The site on this bacterial NlpC/P60 domain-containing protein posed a mixed chemical problem. Tyrosines, an isoleucine and a histidine offered surfaces for packing, but they lay among positively charged arginines and the polar groups of a serine-bearing loop. A binder had to cover the former while accommodating the latter.

Target sequence: MGGMLLIVMWCVTGAGCVPRTTRTPQRDALVEEIRRFKGTPYLYGGSTPKGTDCSGFTMTVLKRFGVKLPHSASKQFKMGRSVSRRNLKMGDLVFFRRGRKGSINHVGIYLWDGKMVHASSSRGVIVVKWEGNIYYEHRYAGARRIIDF

Starting binder sequence: GQASAWTAADNREERRLEAMIERLLRRLLETRRRGSGRSAAESRRLERQIDALYDRLERLQNKRKQP

In silico complex, binder last:
């Protein structure tokens, strides 16, 4: 029983992570591109599966879908359209402050069920359940939809 | 692969600071639920402590921005 939570956290992003009832070819392609970053360490200024930072990850993933993002979380926060918490969909960018009021310095890609994939400074590219987590909730700044998956 | 500027000890310290922030955030949430005038002063003290920890975390994380 104690290992059930860990199994969900380590699942391959293919058929094991995406709810099967919501699959489309475009969403499958997004998952496939995210999978290319499995195990990627955090590297400031990086944007490849050999090393990436938070905005480099989002920039490179969305680039495969014809989206050009700046390599800056705060600049990405100004793109696309604002999305309310209740309307979050797979592929929306979710943004966080780094402990200072008004400063956006972290971004991830929303998946489903309150989960996101992001380049964590301490753990590299990982999936986390951010909704309901006090650390992420306190820092949450909003979401942007650049492309509809 | 990782530059000599970021070590296993830095990883441990980062996780420690994040855990401390999380603990203080839980206390802040609890204090705000009580909703008294005394809890307002306590909340301000907790907020200052949390801000200080975020500053320490940011300084530590800035080591990754150095070659």
């Amino acid at each position: 029983m104690g290992g059930m939570l860990l199994i969900v956290m380590w699942c391959v992003t293919g058929a094991g992570c995406v709810p099967r009832t919501t699959r489309t070819p475009q969403r499958d392609a997004l998952v496939e591109e995210i999978r290319r970053f499995k195990g990627t360490p955090y590297l400031y200024g990086g944007s490849t599966p050999k090393g990436t930072d938070c905005s480099g990850f989002t920039m490179t993933v969305l680039k495969r879908f014809g989206v050009k993002l700046p390599h800056s979380a705060s600049k990405q926060f100004k793109m696309g359209r604002s999305v309310s918490r209740r309307n979050l969909k797979m592929g929306d960018l979710v943004f966080f402050r780094r402990g200072r009021k008004g400063s956006i310095n972290h971004v991830g890609i929303y998946l489903w069920d309150g989960k996101m994939v992001h380049a964590s400074s301490s753990r590299g590219v990982i999936v986390v359940k951010w909704e309901g987590n006090i650390y992420y909730e306190h820092r949450y700044a909003g979401a942007r939809r650049i492309i509809d998956f | 692969g990782q530059a000599s500027a970021w070590t296993a000890a830095d990883n441990r310290e980062e996780r420690r600071l994040e855990a401390m922030i999380e603990r203080l955030l839980r206390r802040l949430l609890e204090t705000r639920r009580r909703g008294s005038g005394r809890s307002a002063a306590e909340s301000r003290r907790l907020e200052r402590q949390i801000d200080a920890l975020y500053d320490r975390l940011e300084r530590l994380q800035n080591k990754r921005k150095q070659p």

All structures and binding effects described here were predicted by computation, and none was measured in the laboratory.

The starting design was a 67-residue minibinder that met the target with two helices. On the first, Ile21, Leu25 and Leu29 lay against a helical patch formed by target Ile134, Tyr135 and His138, while Glu14 hydrogen-bonded to the target's Ser121–Ser122 loop. On the second, Tyr54 sat among target Arg98, Gly99, Tyr135, His138 and Arg139. Further along, binder Gln61 and Arg64 reached target Ser121, and binder Lys65 rested on target Tyr44. Each mutant was made from, and compared with, the best design up to that point, called the template.

The L25Q mutant was predicted to lose binding strength against the template. Leu25, on the binder's first helix, had packed against target Ile134, Tyr135 and His138, whereas with glutamine the binder could not be placed reliably. A polar amide probably made a poor substitute for a hydrocarbon side chain on this largely nonpolar patch.

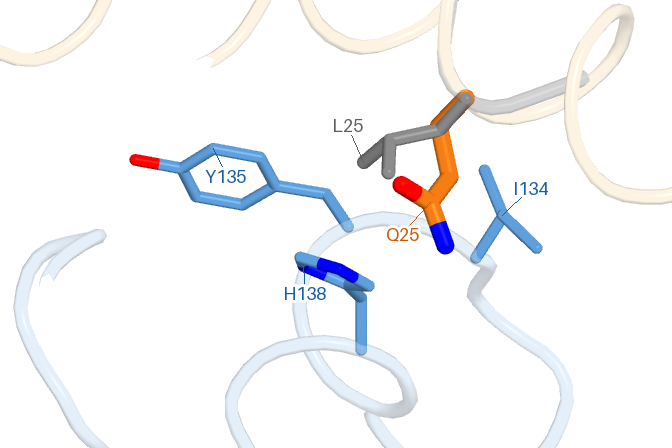
L25Q, overlaid on the template's pose, is shown with target Ile134, Tyr135 and His138, with the old side chain in gray, the new one in orange and target residues in blue. These views use one predicted model apiece and draw its polar contacts as dashes; a bond that most other predictions lack is treated as absent in the text.

The modelled interaction between the target and the E18Q, L25R, D55W mutant suffered, and its binding position was uncertain. In the template, binder Glu18 had only grazed target Ser122 and Tyr135, and binder Asp55 had no consistent partner. Placing a charge where Leu25 had packed was a plausible cause, although the three swaps could not be separated.

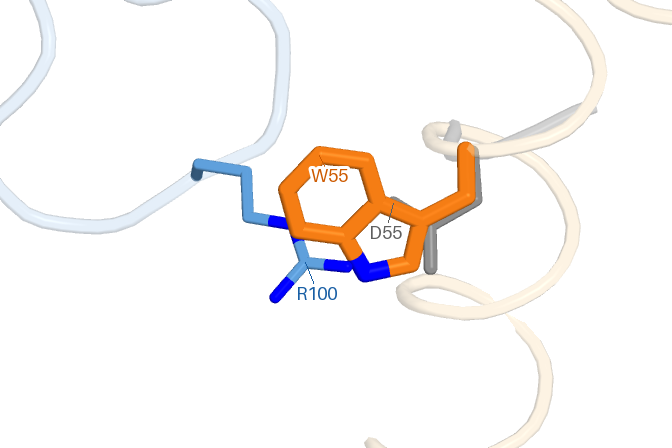
D55W, overlaid on the template's pose, is shown with target Arg100.

With R26K introduced, the predicted affinity of the binder for the target held steady. Arginine and lysine at this first-helix position both made only marginal contact with target Ile134. The swap preserved a long, flexible, positively charged side chain, which may explain the indifference, and it was not adopted.

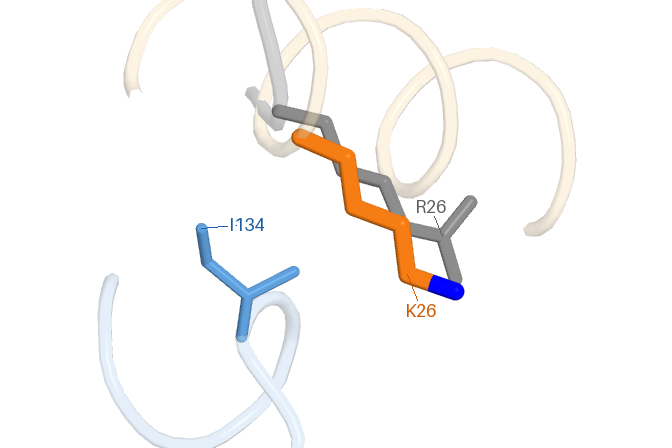
R26K is shown with target Ile134.

If L25A, D55L and R64I were made together, binding would probably be compromised. No dependable model of the complex emerged. Alanine removed most of the side chain that had covered the target's Ile134 patch, and isoleucine lacked the side-chain donors of binder Arg64, which had hydrogen-bonded to the backbone of target Ser121. Either change could have mattered, and a contribution from D55L was not excluded.

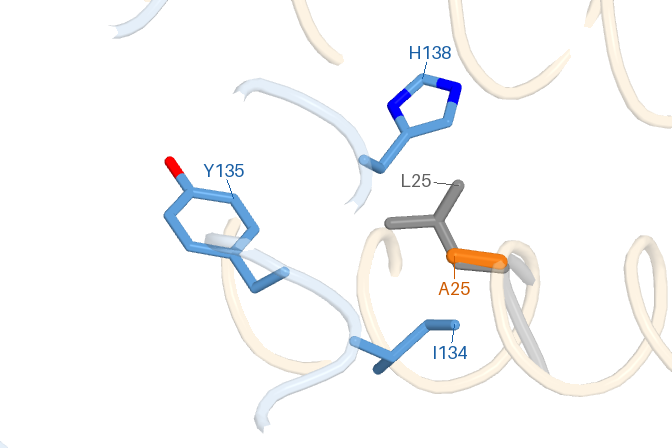
L25A, overlaid on the template's pose, is shown with target Ile134, Tyr135 and His138.

The R15I mutant gained predicted strength over the template. Arg15, early in the binder's first helix, had brushed target Ser122 and Arg123. Isoleucine packed against Ser122, and binder Asn11, a turn away, now also packed on that serine and hydrogen-bonded to its backbone. A compact, uncharged side chain may have let the helix settle against the loop, while removing a positive charge near Arg123. This mutant became the template.

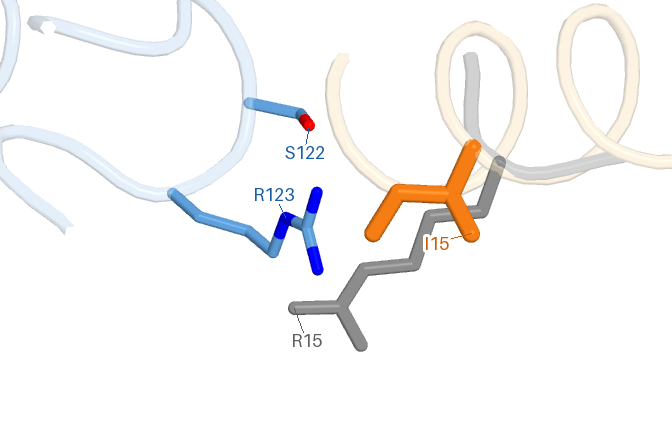
R15I is shown with target Ser122 and Arg123.

The computed interaction between the target and the E58D mutant was essentially unaffected. Glu58, on the binder's second helix, had packed against target Arg98 and formed a salt bridge with it. Aspartate did both despite being one methylene shorter, perhaps because the flexible arginine could adjust. The template kept its glutamate.

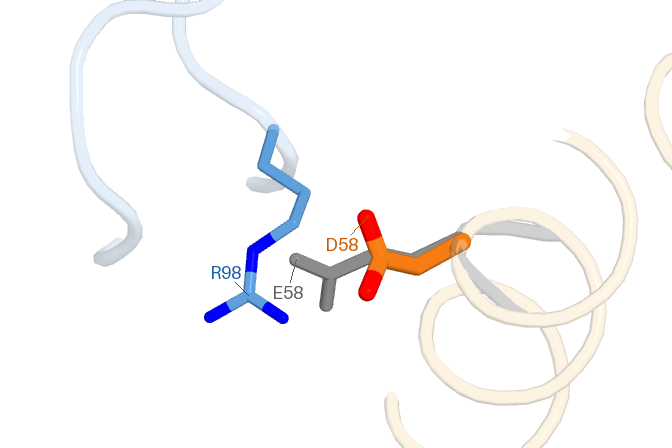
E58D is shown with target Arg98.

With Y54F introduced, predicted affinity rose sharply. In the template, binder Tyr54 had packed against target Arg98, Gly99, His138 and Arg139 and hydrogen-bonded to His138. Phenylalanine gave up the hydrogen bond, kept the packing and also lay against target Tyr135. A partly buried hydroxyl must repay the cost of shedding water, and this one may not have done so, or it may have held the ring in a poorer position. The swap was carried forward.

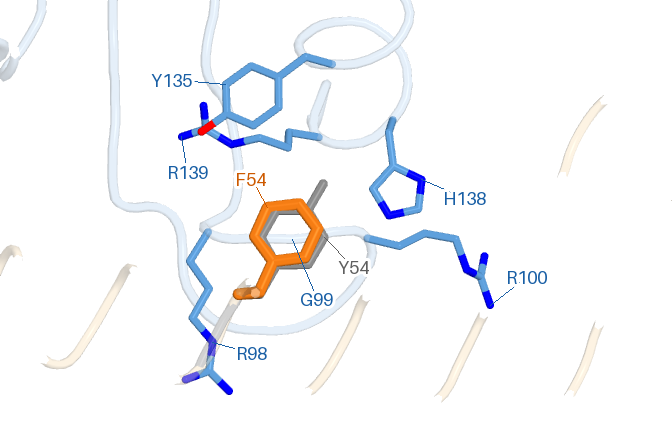
Y54F is shown with target Arg98, Gly99, Arg100, Tyr135, His138 and Arg139.

The K65R swap would be expected to weaken binding. Lysine and arginine, near the binder's C-terminus, both packed on target Tyr44, but in the mutant the distant contact between binder Glu18 and target Tyr135 disappeared. The bulkier guanidinium group may have shifted the binder, although the local contacts showed no defect.

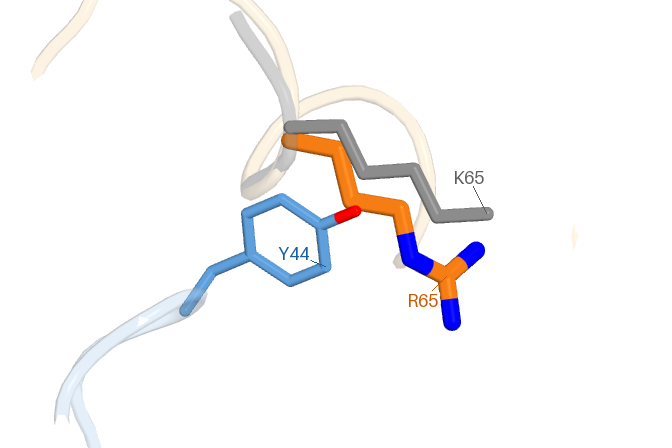
K65R is shown with target Tyr44.

The L57I, R64K, K65R mutant lost a great deal of predicted strength against the template. Binder position 57 remained at the fringe of target Tyr135, Lys64 reproduced the arginine's packing on target Tyr42 and Ser121 and its hydrogen bond to the Ser121 backbone, and Arg65 stayed on target Tyr44. The contacts therefore did not explain the loss. It exceeded that from K65R alone, suggesting a further cost from one or both of the other swaps.

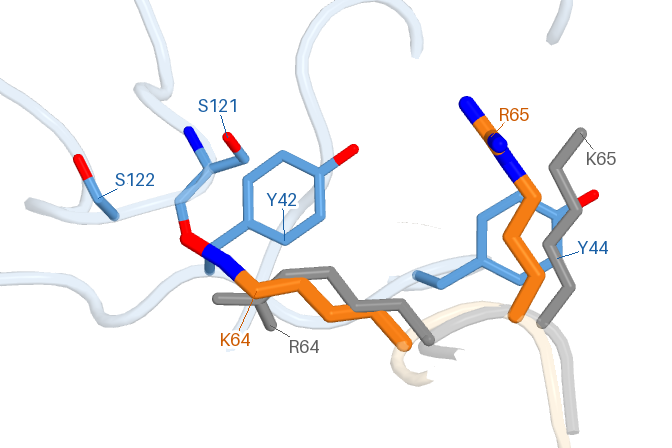
R64K and K65R are shown with target Tyr42, Tyr44, Ser121 and Ser122.

The modelled interaction between the target and the D51E, E58D, K65R mutant suffered heavily. Binder position 51 had no persistent target contact with either acid, Asp58 kept the salt bridge to target Arg98, and Arg65 again packed on target Tyr44. K65R had been unfavorable by itself, but nothing in these contacts accounted for the larger drop.

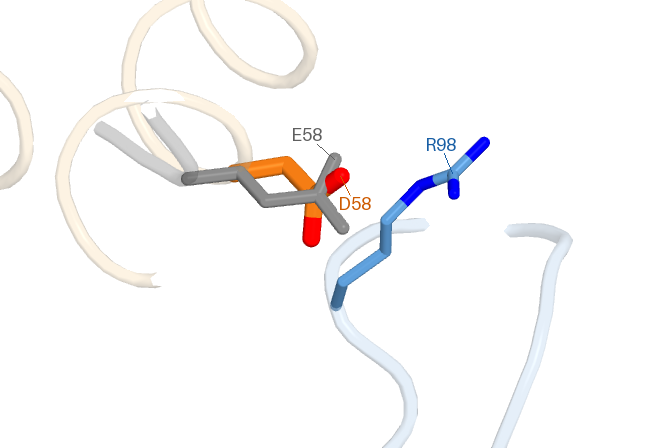
E58D is shown with target Arg98.

With R26H introduced, computed affinity fell. Binder Arg26 packed against target Ile134 in this template, and so did histidine, leaving no visible loss of contact. A short, rigid, mostly neutral ring may have suited the position less well than the long, charged side chains of arginine and lysine.

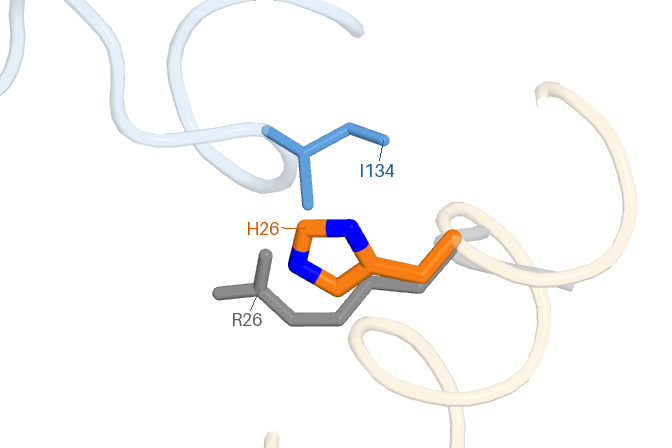
R26H is shown with target Ile134.

If E58D were made alone in the template containing Phe54, binding would probably be little changed. Aspartate again matched glutamate in packing against target Arg98 and pairing with its charge. This made E58D an unlikely sole cause of the loss seen when it accompanied D51E and K65R.

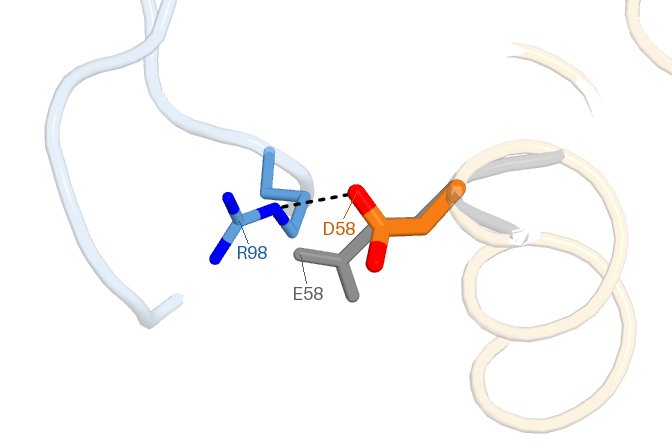
E58D is shown with target Arg98.

The R64S mutant was predicted to bind far more weakly than the template. Binder Arg64 had packed on target Tyr42 and Ser121 and hydrogen-bonded to the Ser121 backbone, whereas serine made only glancing contact with target Tyr42 and Tyr44. A new salt bridge between binder Asp55 and target Arg98 did not compensate. Serine was probably too short to span the gap that arginine, and earlier lysine, had bridged.

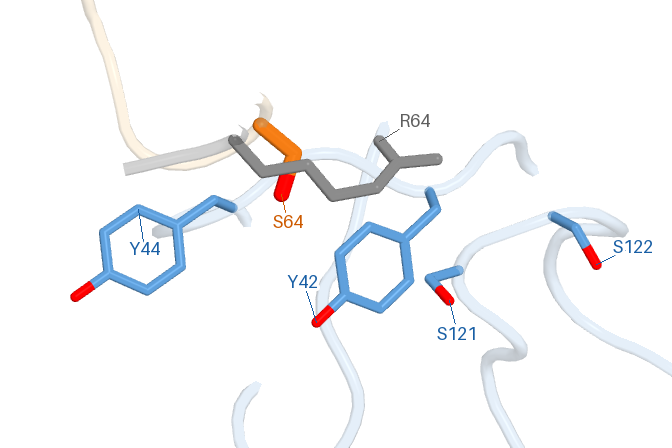
R64S is shown with target Tyr42, Tyr44, Ser121 and Ser122.

The predicted interaction between the target and the E22D, L29F, L57V mutant suffered. Binder Glu22 and Leu29 had both packed on target Ile134. Asp22 merely skimmed target Asn133, Ile134 and Tyr135, and Phe29, although larger than leucine, hardly met Ile134. Val57 lost leucine's faint contact with target Tyr135, and binder Glu14 no longer packed on target Ser121. The interface appeared looser in several places, and no single swap could be blamed.

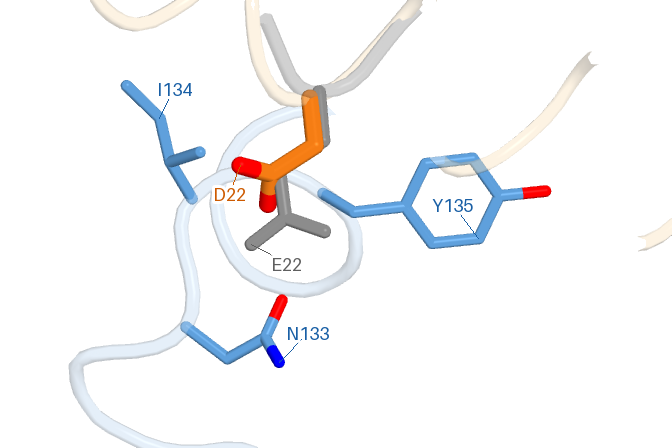
E22D is shown with target Asn133, Ile134 and Tyr135.

With L25I introduced, modelled affinity fell. Isoleucine packed on target Ile134 and His138 as leucine had, but binder Leu29, a turn along the helix, lost its contact with Ile134. Because the two side chains are isomers, the result pointed to shape: branching closer to the backbone may have disturbed the helix's fit. Nonpolar character alone was apparently insufficient at position 25.

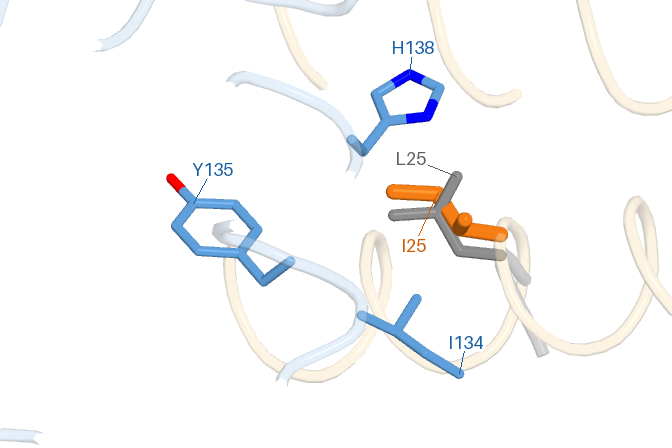
L25I is shown with target Ile134, Tyr135 and His138.

If E22T, R38A and A52R were made together, binding would probably be improved. Binder Glu22 had packed on target Ile134, while threonine only lightly touched Ile134 and Tyr135. Positions 38 and 52, on the second helix, had no sustained target contact before or after. The contacts did not explain the gain, which might have reflected the removal of a charge beside the nonpolar patch or a change within the binder itself. All three swaps entered the template, with none individually credited.

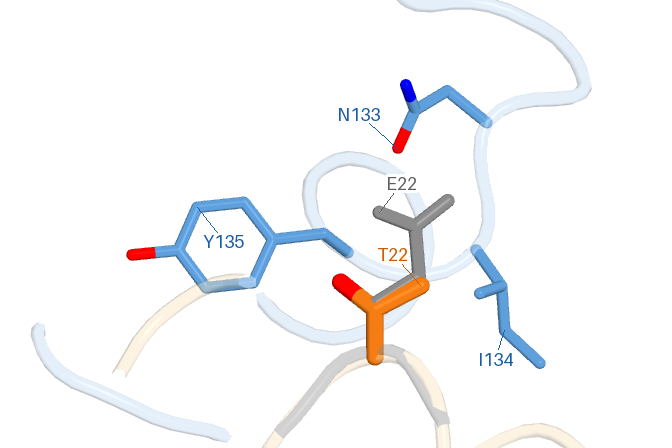
E22T is shown with target Asn133, Ile134 and Tyr135.

The S4T, E58D, K65R mutant lost predicted strength against the new template. Binder position 4, in a loop, stayed clear of the target, while Asp58 and Arg65 preserved the contacts with target Arg98 and Tyr44, respectively. Elsewhere, binder Arg26 no longer packed on target Ile134. The result resembled that of K65R alone, making that swap the likeliest contributor, though it was not isolated here.

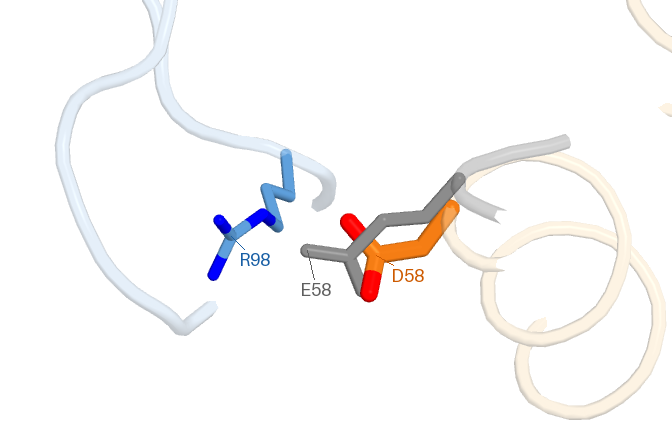
E58D is shown with target Arg98.

The computed interaction was essentially unaffected when E58D was made by itself in this template. Aspartate still packed against target Arg98 but this time did not form glutamate's salt bridge. The unchanged outcome suggested that this particular ion pair contributed little, and the swap was not retained.

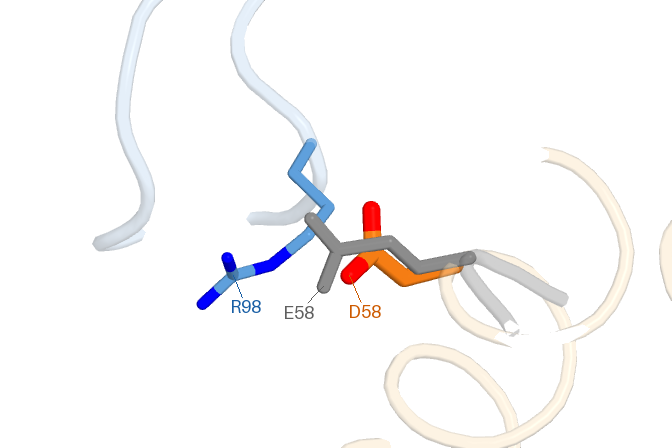
E58D is shown with target Arg98.

The best design overall carried R15I, Y54F, E22T, R38A and A52R. It was predicted to bind far better than the starting design, and its interface was modelled with confidence.

Final binder sequence: GQASAWTAADNREEIRLEAMITRLLRRLLETRRRGSGASAAESRRLERQIDRLFDRLERLQNKRKQP

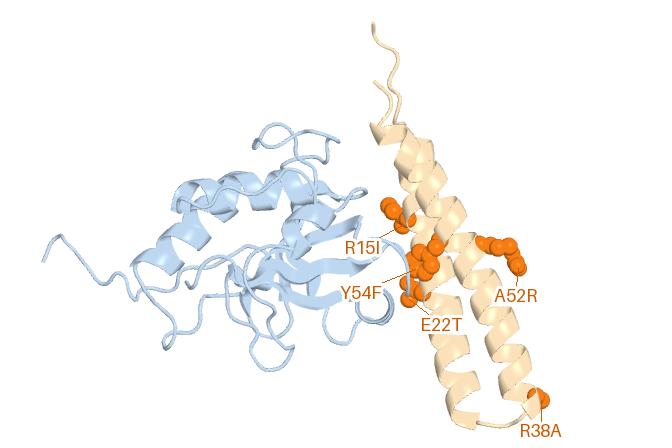
The whole final complex is shown with the target in pale blue, the binder in pale orange and the side chains that differ from the start as orange spheres.

Taken together, the predictions favored closely fitted nonpolar side chains against the target's helical patch. Binder position 54 did much better with phenylalanine than with tyrosine among target Arg98, Gly99, Tyr135, His138 and Arg139. Position 25 called for leucine against target Ile134 and His138, flanked by Ile21 on target Tyr135 and Leu29 on target Ile134. At the patch's edge, position 26 tolerated lysine in place of arginine but fared worse with histidine.

At the target's serine loop, the models favored isoleucine over arginine at binder position 15, alongside hydrogen bonds from binder Asn11 and Glu14. They also favored a long hydrogen-bond donor at position 64, with arginine the best supported, and lysine at position 65 against target Tyr44. Binder Asp55 and Glu58 paired with target Arg98 in the final model, and position 58 accepted either acid. Binder Arg32 remained near the like charge of target Arg100, a possible liability that went untested. The changes that the predictions most clearly advised against were replacing Leu25, even with its isomer, restoring the hydroxyl at position 54, shortening Arg64 to serine and exchanging Lys65 for arginine.